# A two-helix minibinder against a thioesterase domain-containing protein

The starting design is a 63-residue minibinder that lays two helices and their connecting loop against a thioesterase domain-containing protein.

Target sequence: MTDDIRLNRVRRFLETLNQARELGLTVEATGDGVLTMCLPYSDRIIGNPDTGVIHGGAITTLMDTTSGSVIICALQDFELCPTLDLRVDYMRPAEPHKPVFARAETYKITRNIIFTRCEAYQEGGETIANCVGTFMRIGKEATPKGYRDLITGGEE

Starting binder: GRIRFLDGGLYSLRWQLENIGFSKEVIRRIEPFRRDYLKENYSGEEYEELLKKAEEIFKEFLN

Predicted starting complex, target first:
């Protein structure tokens, strides 16, 4: 599977995610089991308009979305994989008025569970947060067919 | 400092259950698998907090 196919599938998947659309998440890069996404700074993510402080959970949502979406870059077929756990270690706050990037990778794929790691950062900055995620494999047949067709164009 | 945030994937789980259109049969697979996963990976107050929040979410989509 090529990186262009991975990128297109992730973009289609993001279009189905209301939170990803509301936050304006974009796909920056894809690879074999690797994905980088961007959370742009915007008025939509400001939790306190007096300070410019980002809405609570926006970075967690970025990392969760990137971690769940990297699975698309790792598997030949599309499977929805319900989140089992997401453990986030926050190291420092994000600078306001700058985008936040998240790079995720799958590091272990078993029959039942997919394991991911993800780092959130800003250009020229140090790590904002690290995330370890686990996702349940429910299989292709348990993934709604209309959803699979939307993401892959019916080519499974 | 370093702060570990533990939401157990509940935000993503709620979104998935509200929006993806899993059948109740599939949701009945997810709930116990996730509960067993949490039991093996958390204990004490952390497990009880994560389980309680998860039970509230699944209650809306089962029965």
């Amino acid at each position: 599977m090529t990186d262009d196919i991975r990128l297109n599938r992730v973009r289609r998947f993001l279009e189905t995610l209301n939170q990803a659309r509301e936050l304006g998440l974009t796909v920056e890069a894809t690879g074999d089991g690797v994905l980088t996404m961007c959370l742009p700074y915007s008025d939509r993510i400001i939790g306190n308009p007096d300070t410019g402080v980002i809405h609570g959970g926006a970075i967690t949502t970025l990392m969760d979305t990137t971690s769940g979406s990297v699975i698309i870059c790792a598997l030949q077929d599309f499977e929805l994989c319900p989140t089992l756990d997401l453990r986030v270690d926050y190291m420092r706050p994000a600078e306001p008025h700058k985008p936040v990037f998240a790079r995720a990778e799958t590091y272990k794929i078993t029959r039942n569970i997919i394991f991911t790691r993800c780092e959130a950062y800003q250009e020229g900055g140090e790590t904002i947060a690290n995330c370890v995620g686990t996702f349940m494999r429910i299989g292709k047949e348990a993934t709604p067919k209309g959803y699979r067709d939307l993401i892959t164009g019916g080519e499974e | 400092g370093r702060i570990r945030f533990l939401d157990g994937g509940l935000y993503s789980l709620r979104w998935q259950l509200e929006n993806i259109g899993f059948s109740k049969e599939v949701i009945r697979r997810i709930e116990p698998f996730r509960r067993d996963y949490l039991k093996e990976n958390y204990s004490g107050e952390e497990y009880e907090e994560l389980l309680k929040k998860a039970e509230e979410i699944f209650k809306e989509f089962l029965n």

The binder's N-terminal end follows a target strand, where binder I3 and F5 form backbone hydrogen bonds with target Y90 and V88. Helix 1 continues past target Q19 and T83, and the loop rests on target L80, I138, P144 and Y147. Helix 2 covers a largely nonpolar surface formed by target P82, L84, I113 and M136.

All structures here are computed, and each change in binding reflects how a structure prediction model scores that variant's interface, with nothing measured. Each mutant is built on and compared with the best design so far, called the parent sequence.

## Helix 1 and the surface beneath it

The first substitution is G9->R, at a binder glycine that only grazes target T83, D85 and L86. It is predicted to impair binding. The arginine brushes target D85, L86 and R87 without forming a salt bridge, and a new contact between binder I3 and target E22 does not offset the loss. There may be little room for a long side chain this close to the strand.

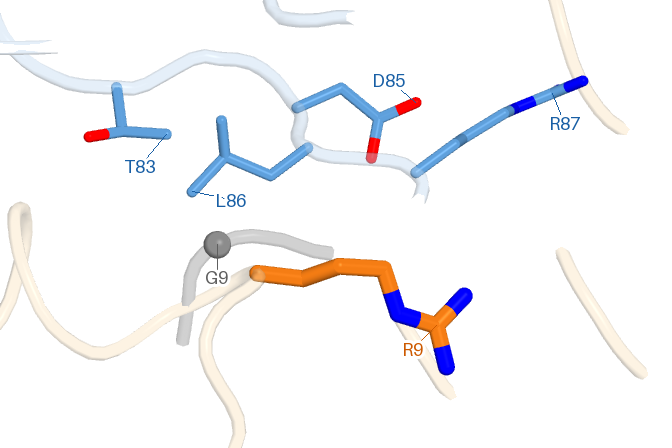
Binder G9->R beside target T83, D85, L86 and R87, with the old side chain in gray, the new one in orange and target residues in blue. In every panel, a dashed line is a polar contact in that particular model; the text follows the consensus of the predictions, so the two can differ.

Binder Y11 lies against target Q19 and hydrogen bonds to it, and Y11->F removes its hydroxyl. Predicted binding is reduced. The ring still meets Q19, but the hydrogen bond is gone, as is the contact between binder Y37 and target I113. The glutamine's amide probably favors a neighbor that offers a polar group along with a flat surface.

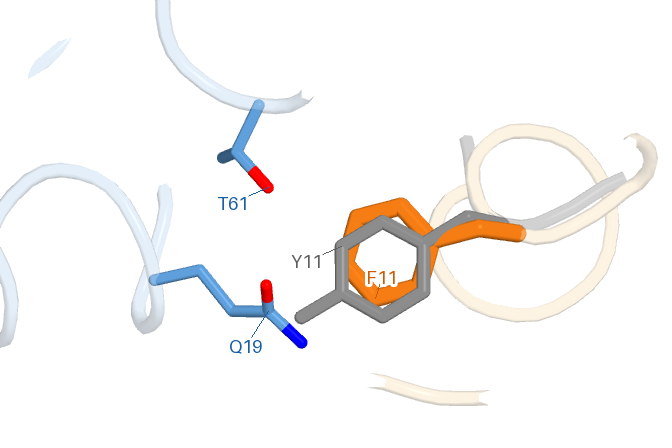
Binder Y11->F with target Q19 and T61.

Near the end of the helix, N19->D changes a binder residue in light contact with target N18. The result is a large predicted loss. The model finds no reliable placement for this mutant, so there are no new contacts to read. Since the two side chains are nearly the same size, the added charge or the missing hydrogen bond donor may matter, though the original contact hardly explains so large an effect.

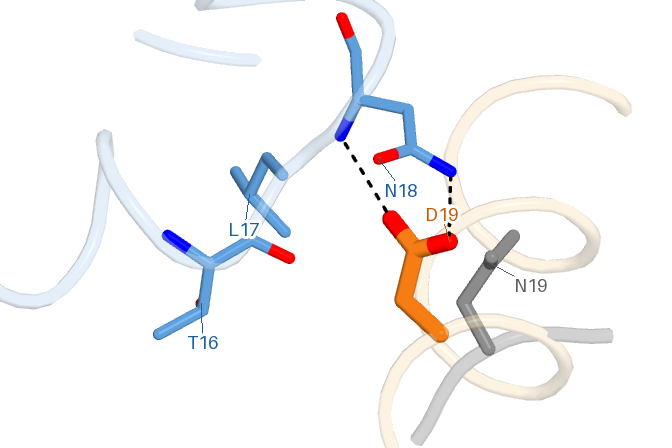
Binder N19->D near target T16, L17 and N18.

G9->Y returns to the binder glycine that skims target T83, D85 and L86. This mutant is far inferior by the score, and its position on the target is uncertain. Together with the arginine result, this suggests a tight space, where a rigid ring is even harder to accommodate than a flexible chain. The starting design remains the parent sequence.

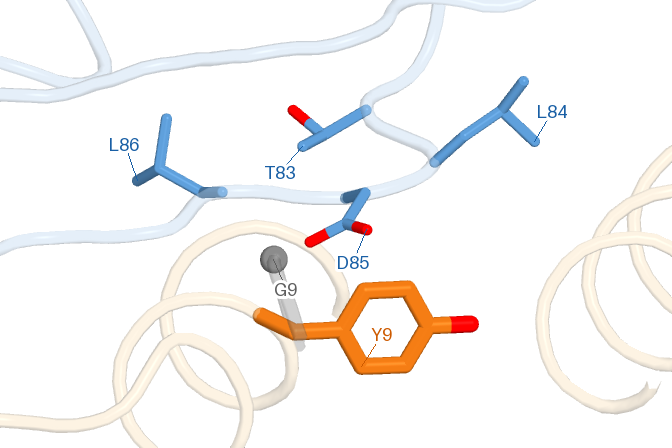
Binder G9->Y alongside target T83, L84, D85 and L86.

## Helix 2 and the connecting loop

On helix 2, binder F33 sits among target L84, N112, I113 and M136. The substitution F33->I is predicted to impair binding severely, and no dependable complex emerges. Isoleucine is also hydrophobic, but it is shorter and branches close to the backbone, so it probably cannot span the surface that the ring covers.

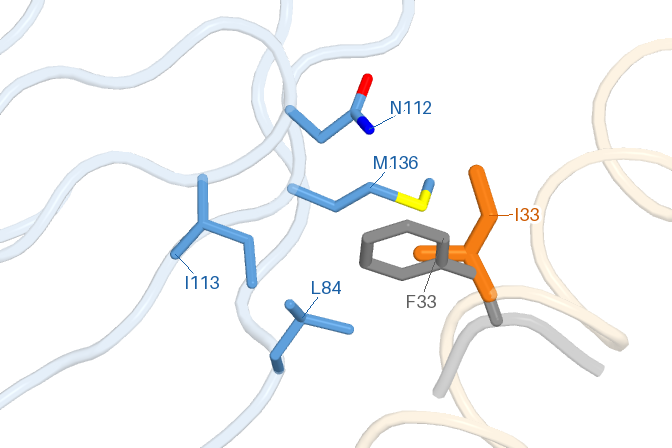
Binder F33->I among target L84, N112, I113 and M136.

In the loop, F22->V replaces a binder ring that rests on target L80, I138 and P144. Predicted binding is sharply reduced, and the model cannot settle on a bound arrangement. Valine likely falls short of these nonpolar partners, leaving the loop poorly anchored.

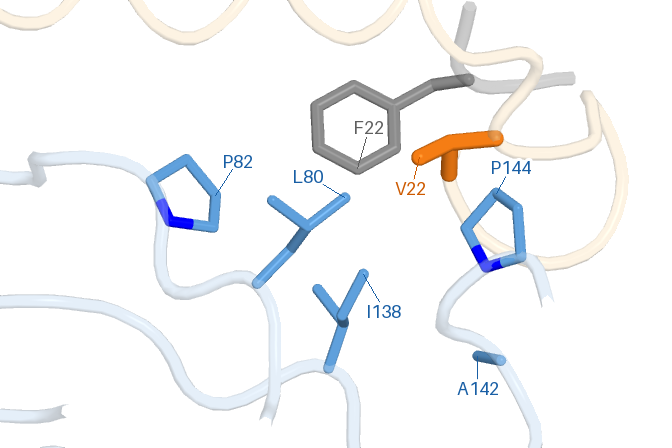
Binder F22->V with target L80, P82, I138, A142 and P144.

Two residues earlier, binder I20 contacts target L80, P144 and Y147. The substitution I20->F is predicted to improve binding. The phenylalanine keeps L80 and Y147 and trades P144 for target F13. Elsewhere, binder F5 gains packing against target V88, while binder R34 loses its hydrogen bond to the backbone of target L84. A larger, flat side chain plausibly fills this partly aromatic patch more completely. F20 is carried forward in the parent sequence.

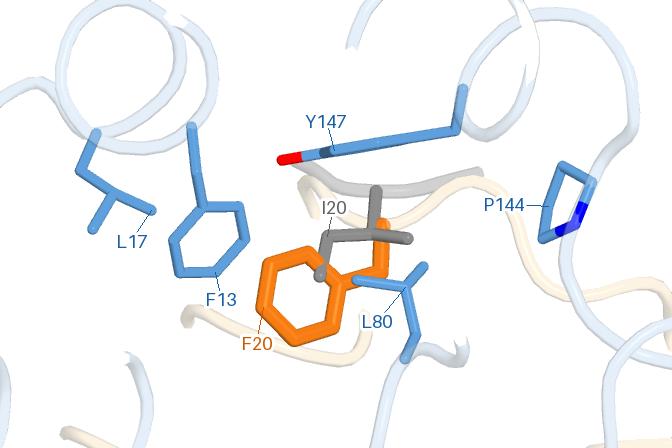
Binder I20->F with target F13, L17, L80, P144 and Y147.

## The N-terminal end along the target strand

Binder L6 makes only glancing contact with target L86 and R87, and L6->E puts a negative charge there. Predicted binding is essentially unchanged. The glutamate finds no consistent partner, and the binder shifts on the target. Binder Y42 gains a hydrogen bond to target R87, while binder R4 loses its salt bridge to target D89 and binder F5 its packing on target V88. The leucine apparently contributes little, but with no gain it stays.

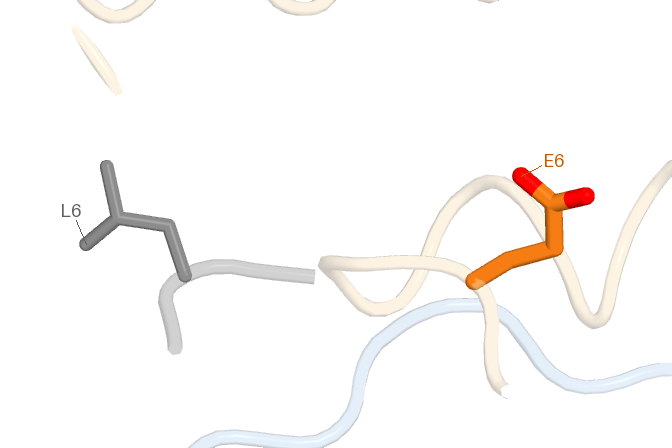
Binder L6->E, with the old binder laid onto the new pose and no target residue near enough to draw.

R4->M removes the charge from a binder arginine that lies against target D89 and forms a salt bridge with it. The substitution is predicted to be harmless, though it brings no benefit and is not kept. Methionine only brushes target V88 and D89. The salt bridge seems to be worth little, as is common for charge pairs that compete with water.

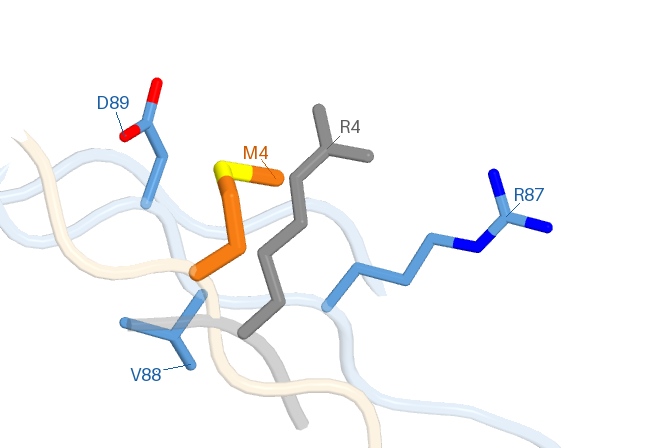
Binder R4->M beside target R87, V88 and D89.

With L6->I, the binder leucine at the fringe of target L86 and R87 becomes its isomer. The mutant is about level with the parent sequence by the score. Isoleucine grazes target D85 and L86, and binder Y42 picks up packing and a hydrogen bond with target R87. Since both an acid and another hydrophobe are tolerated, position 6 looks peripheral. Leucine is retained.

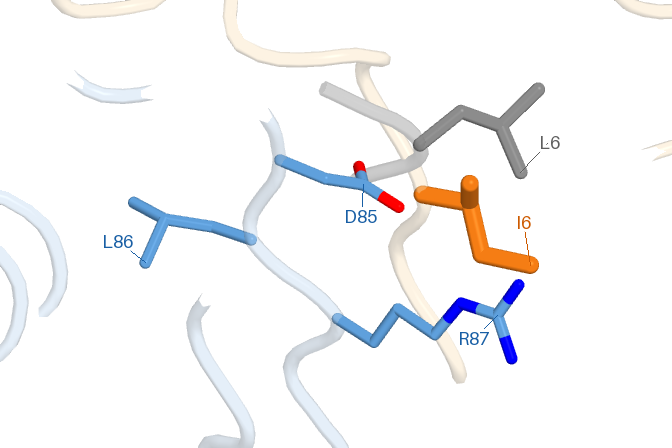
Binder L6->I beside target D85, L86 and R87.

Binder G8 has only a faint contact with target D85, and G8->F gives it a large side chain. This is a predicted gain. The ring reaches target T60, D64, L86 and V88, and binder S12 now sits against target T83. The salt bridge to target D89 also passes from binder R4 to binder R2. Covering surface that glycine leaves bare may help, as may replacing a flexible residue in a helix. F8 joins F20 in the parent sequence.

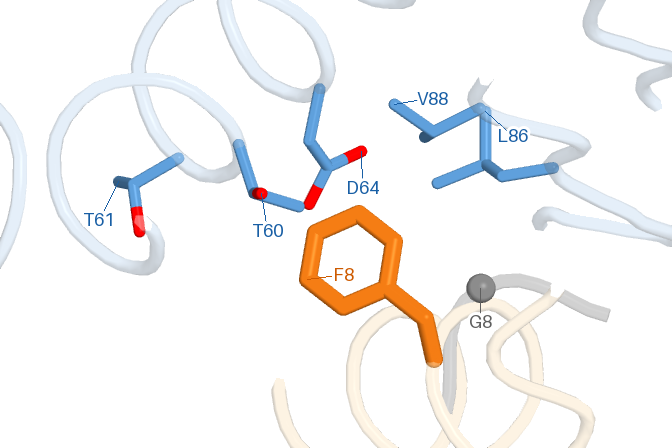
Binder G8->F with target T60, T61, D64, L86 and V88.

In this parent sequence, binder R4 lies near the like charge of target R87. R4->K keeps the positive charge on a shorter side chain and is predicted to be harmful. The lysine has no lasting contact with the target. Binder F5 gains packing on target R87, but binder R2 and S12 lose theirs on target D89 and T83, respectively. Given that methionine is tolerated in the earlier background, the local contacts do not explain the loss, which may come from these changes elsewhere. R4 stays.

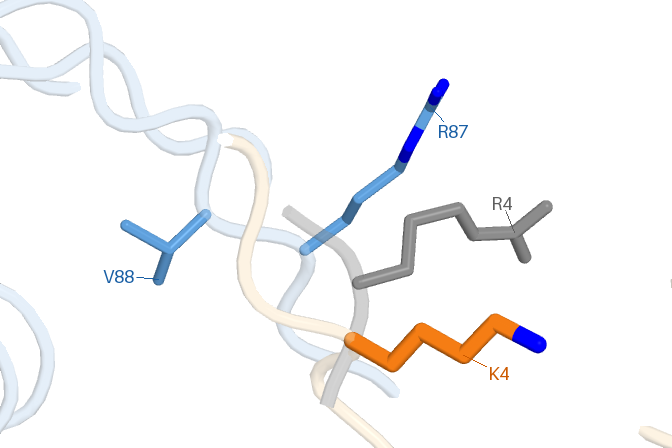
Binder R4->K near target R87 and V88.

## Both helices around target residues 82 to 88

Binder Q16, on helix 1, lies against target P82 and hydrogen bonds to both the backbone and the side chain of target T83. Q16->L is predicted to be very harmful, and the model gives no trustworthy docking. Leucine has similar bulk but cannot make those bonds, so it would probably cover polar target groups while leaving them unpaired.

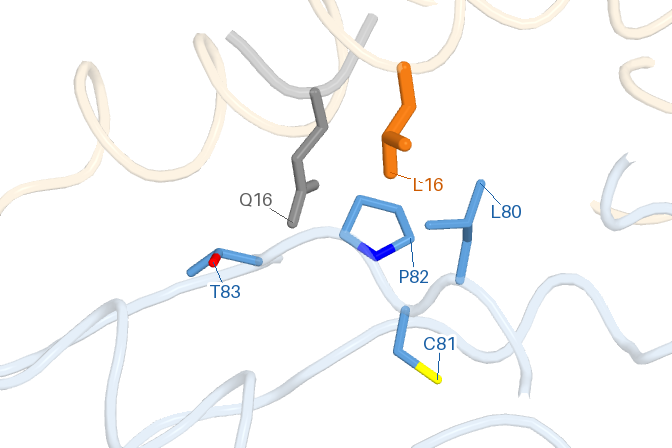
Binder Q16->L with target L80, C81, P82 and T83.

On helix 2, L38->N alters a binder leucine that just reaches target L84. Predicted binding is greatly reduced, with no well-defined bound position. So slight a contact does not account for the result. Asparagine is polar and a poor helix former, so it may disturb the binder's own fold. Both Q16 and L38 remain in the parent sequence.

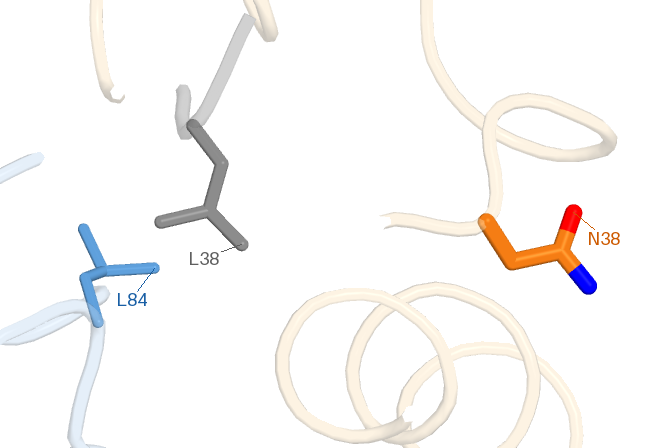
Binder L38->N near target L84, with the mutant laid onto the earlier design's pose.

Back on helix 1, F8->A trims the binder ring that contacts target T60, D64, L86 and V88 down to a methyl group. The mutant is superior by the score. Alanine only lightly touches T60, L86 and V88, and binder F5 loses its packing on target Y90, so added contact is not the explanation. Because phenylalanine outranks glycine and alanine outranks phenylalanine, the shared benefit may be a steadier helix, which alanine provides with less crowding. A8 is carried forward.

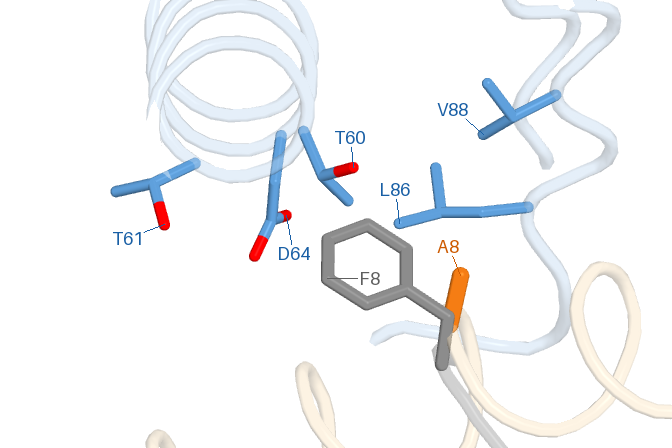
Binder F8->A with target T60, T61, D64, L86 and V88.

In the current parent sequence, binder R34 rests on target L84 and hydrogen bonds to its backbone. R34->T leaves predicted binding about the same. Threonine scarcely reaches L84. Binder Y37 gives up target I113 for packing and a hydrogen bond with target D85, while binder L38 loses its contact with D85. These exchanges may balance, or the arginine's bond may simply matter little. The substitution is not kept.

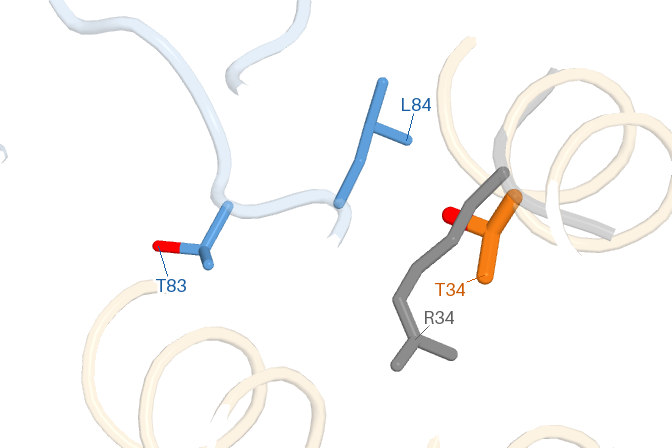
Binder R34->T beside target T83 and L84.

## The interface as a whole

The best design of the series differs from the start by G8->A and I20->F, and its predicted binding is greatly improved, with a confidently modelled interface.

Final binder: GRIRFLDAGLYSLRWQLENFGFSKEVIRRIEPFRRDYLKENYSGEEYEELLKKAEEIFKEFLN

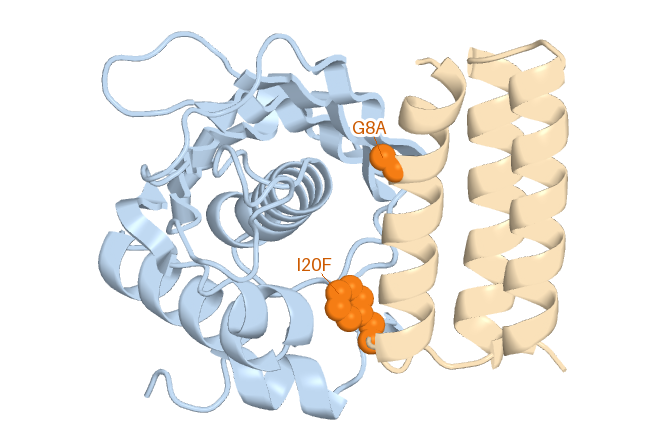
The whole final complex, with the target in pale blue, the binder in pale orange and the changed side chains, binder A8 and F20, as orange spheres.

The predictions favor large aromatic side chains over the target's nonpolar patches. Binder F20 meets target F13, L80 and Y147, binder F22 meets target L80, P82 and I138, and binder F33 covers target L84, N112, I113 and M136. The smaller branched residue compared at each of these positions ranks lower. Binder W15, I30 and Y37 add further packing in the model, but are untested.

Among polar contacts, the predictions favor a glutamine at binder position 16 to hydrogen bond with target T83, and a tyrosine at position 11, which reaches target Q19 in the starting design. Where helix 1 passes the target strand, small residues do best, with alanine at binder position 8 and glycine at 9.

Binder positions 6 and 34 tolerate the substitutions tried, while position 4 gives mixed results. The changes to avoid, by these predictions, are bulk at binder position 9, smaller side chains at 22 and 33, and loss of the hydrogen bonding groups at 11 and 16. The same goes for N19->D and L38->N, which bring large predicted losses even though the residues they replace make little contact with the target.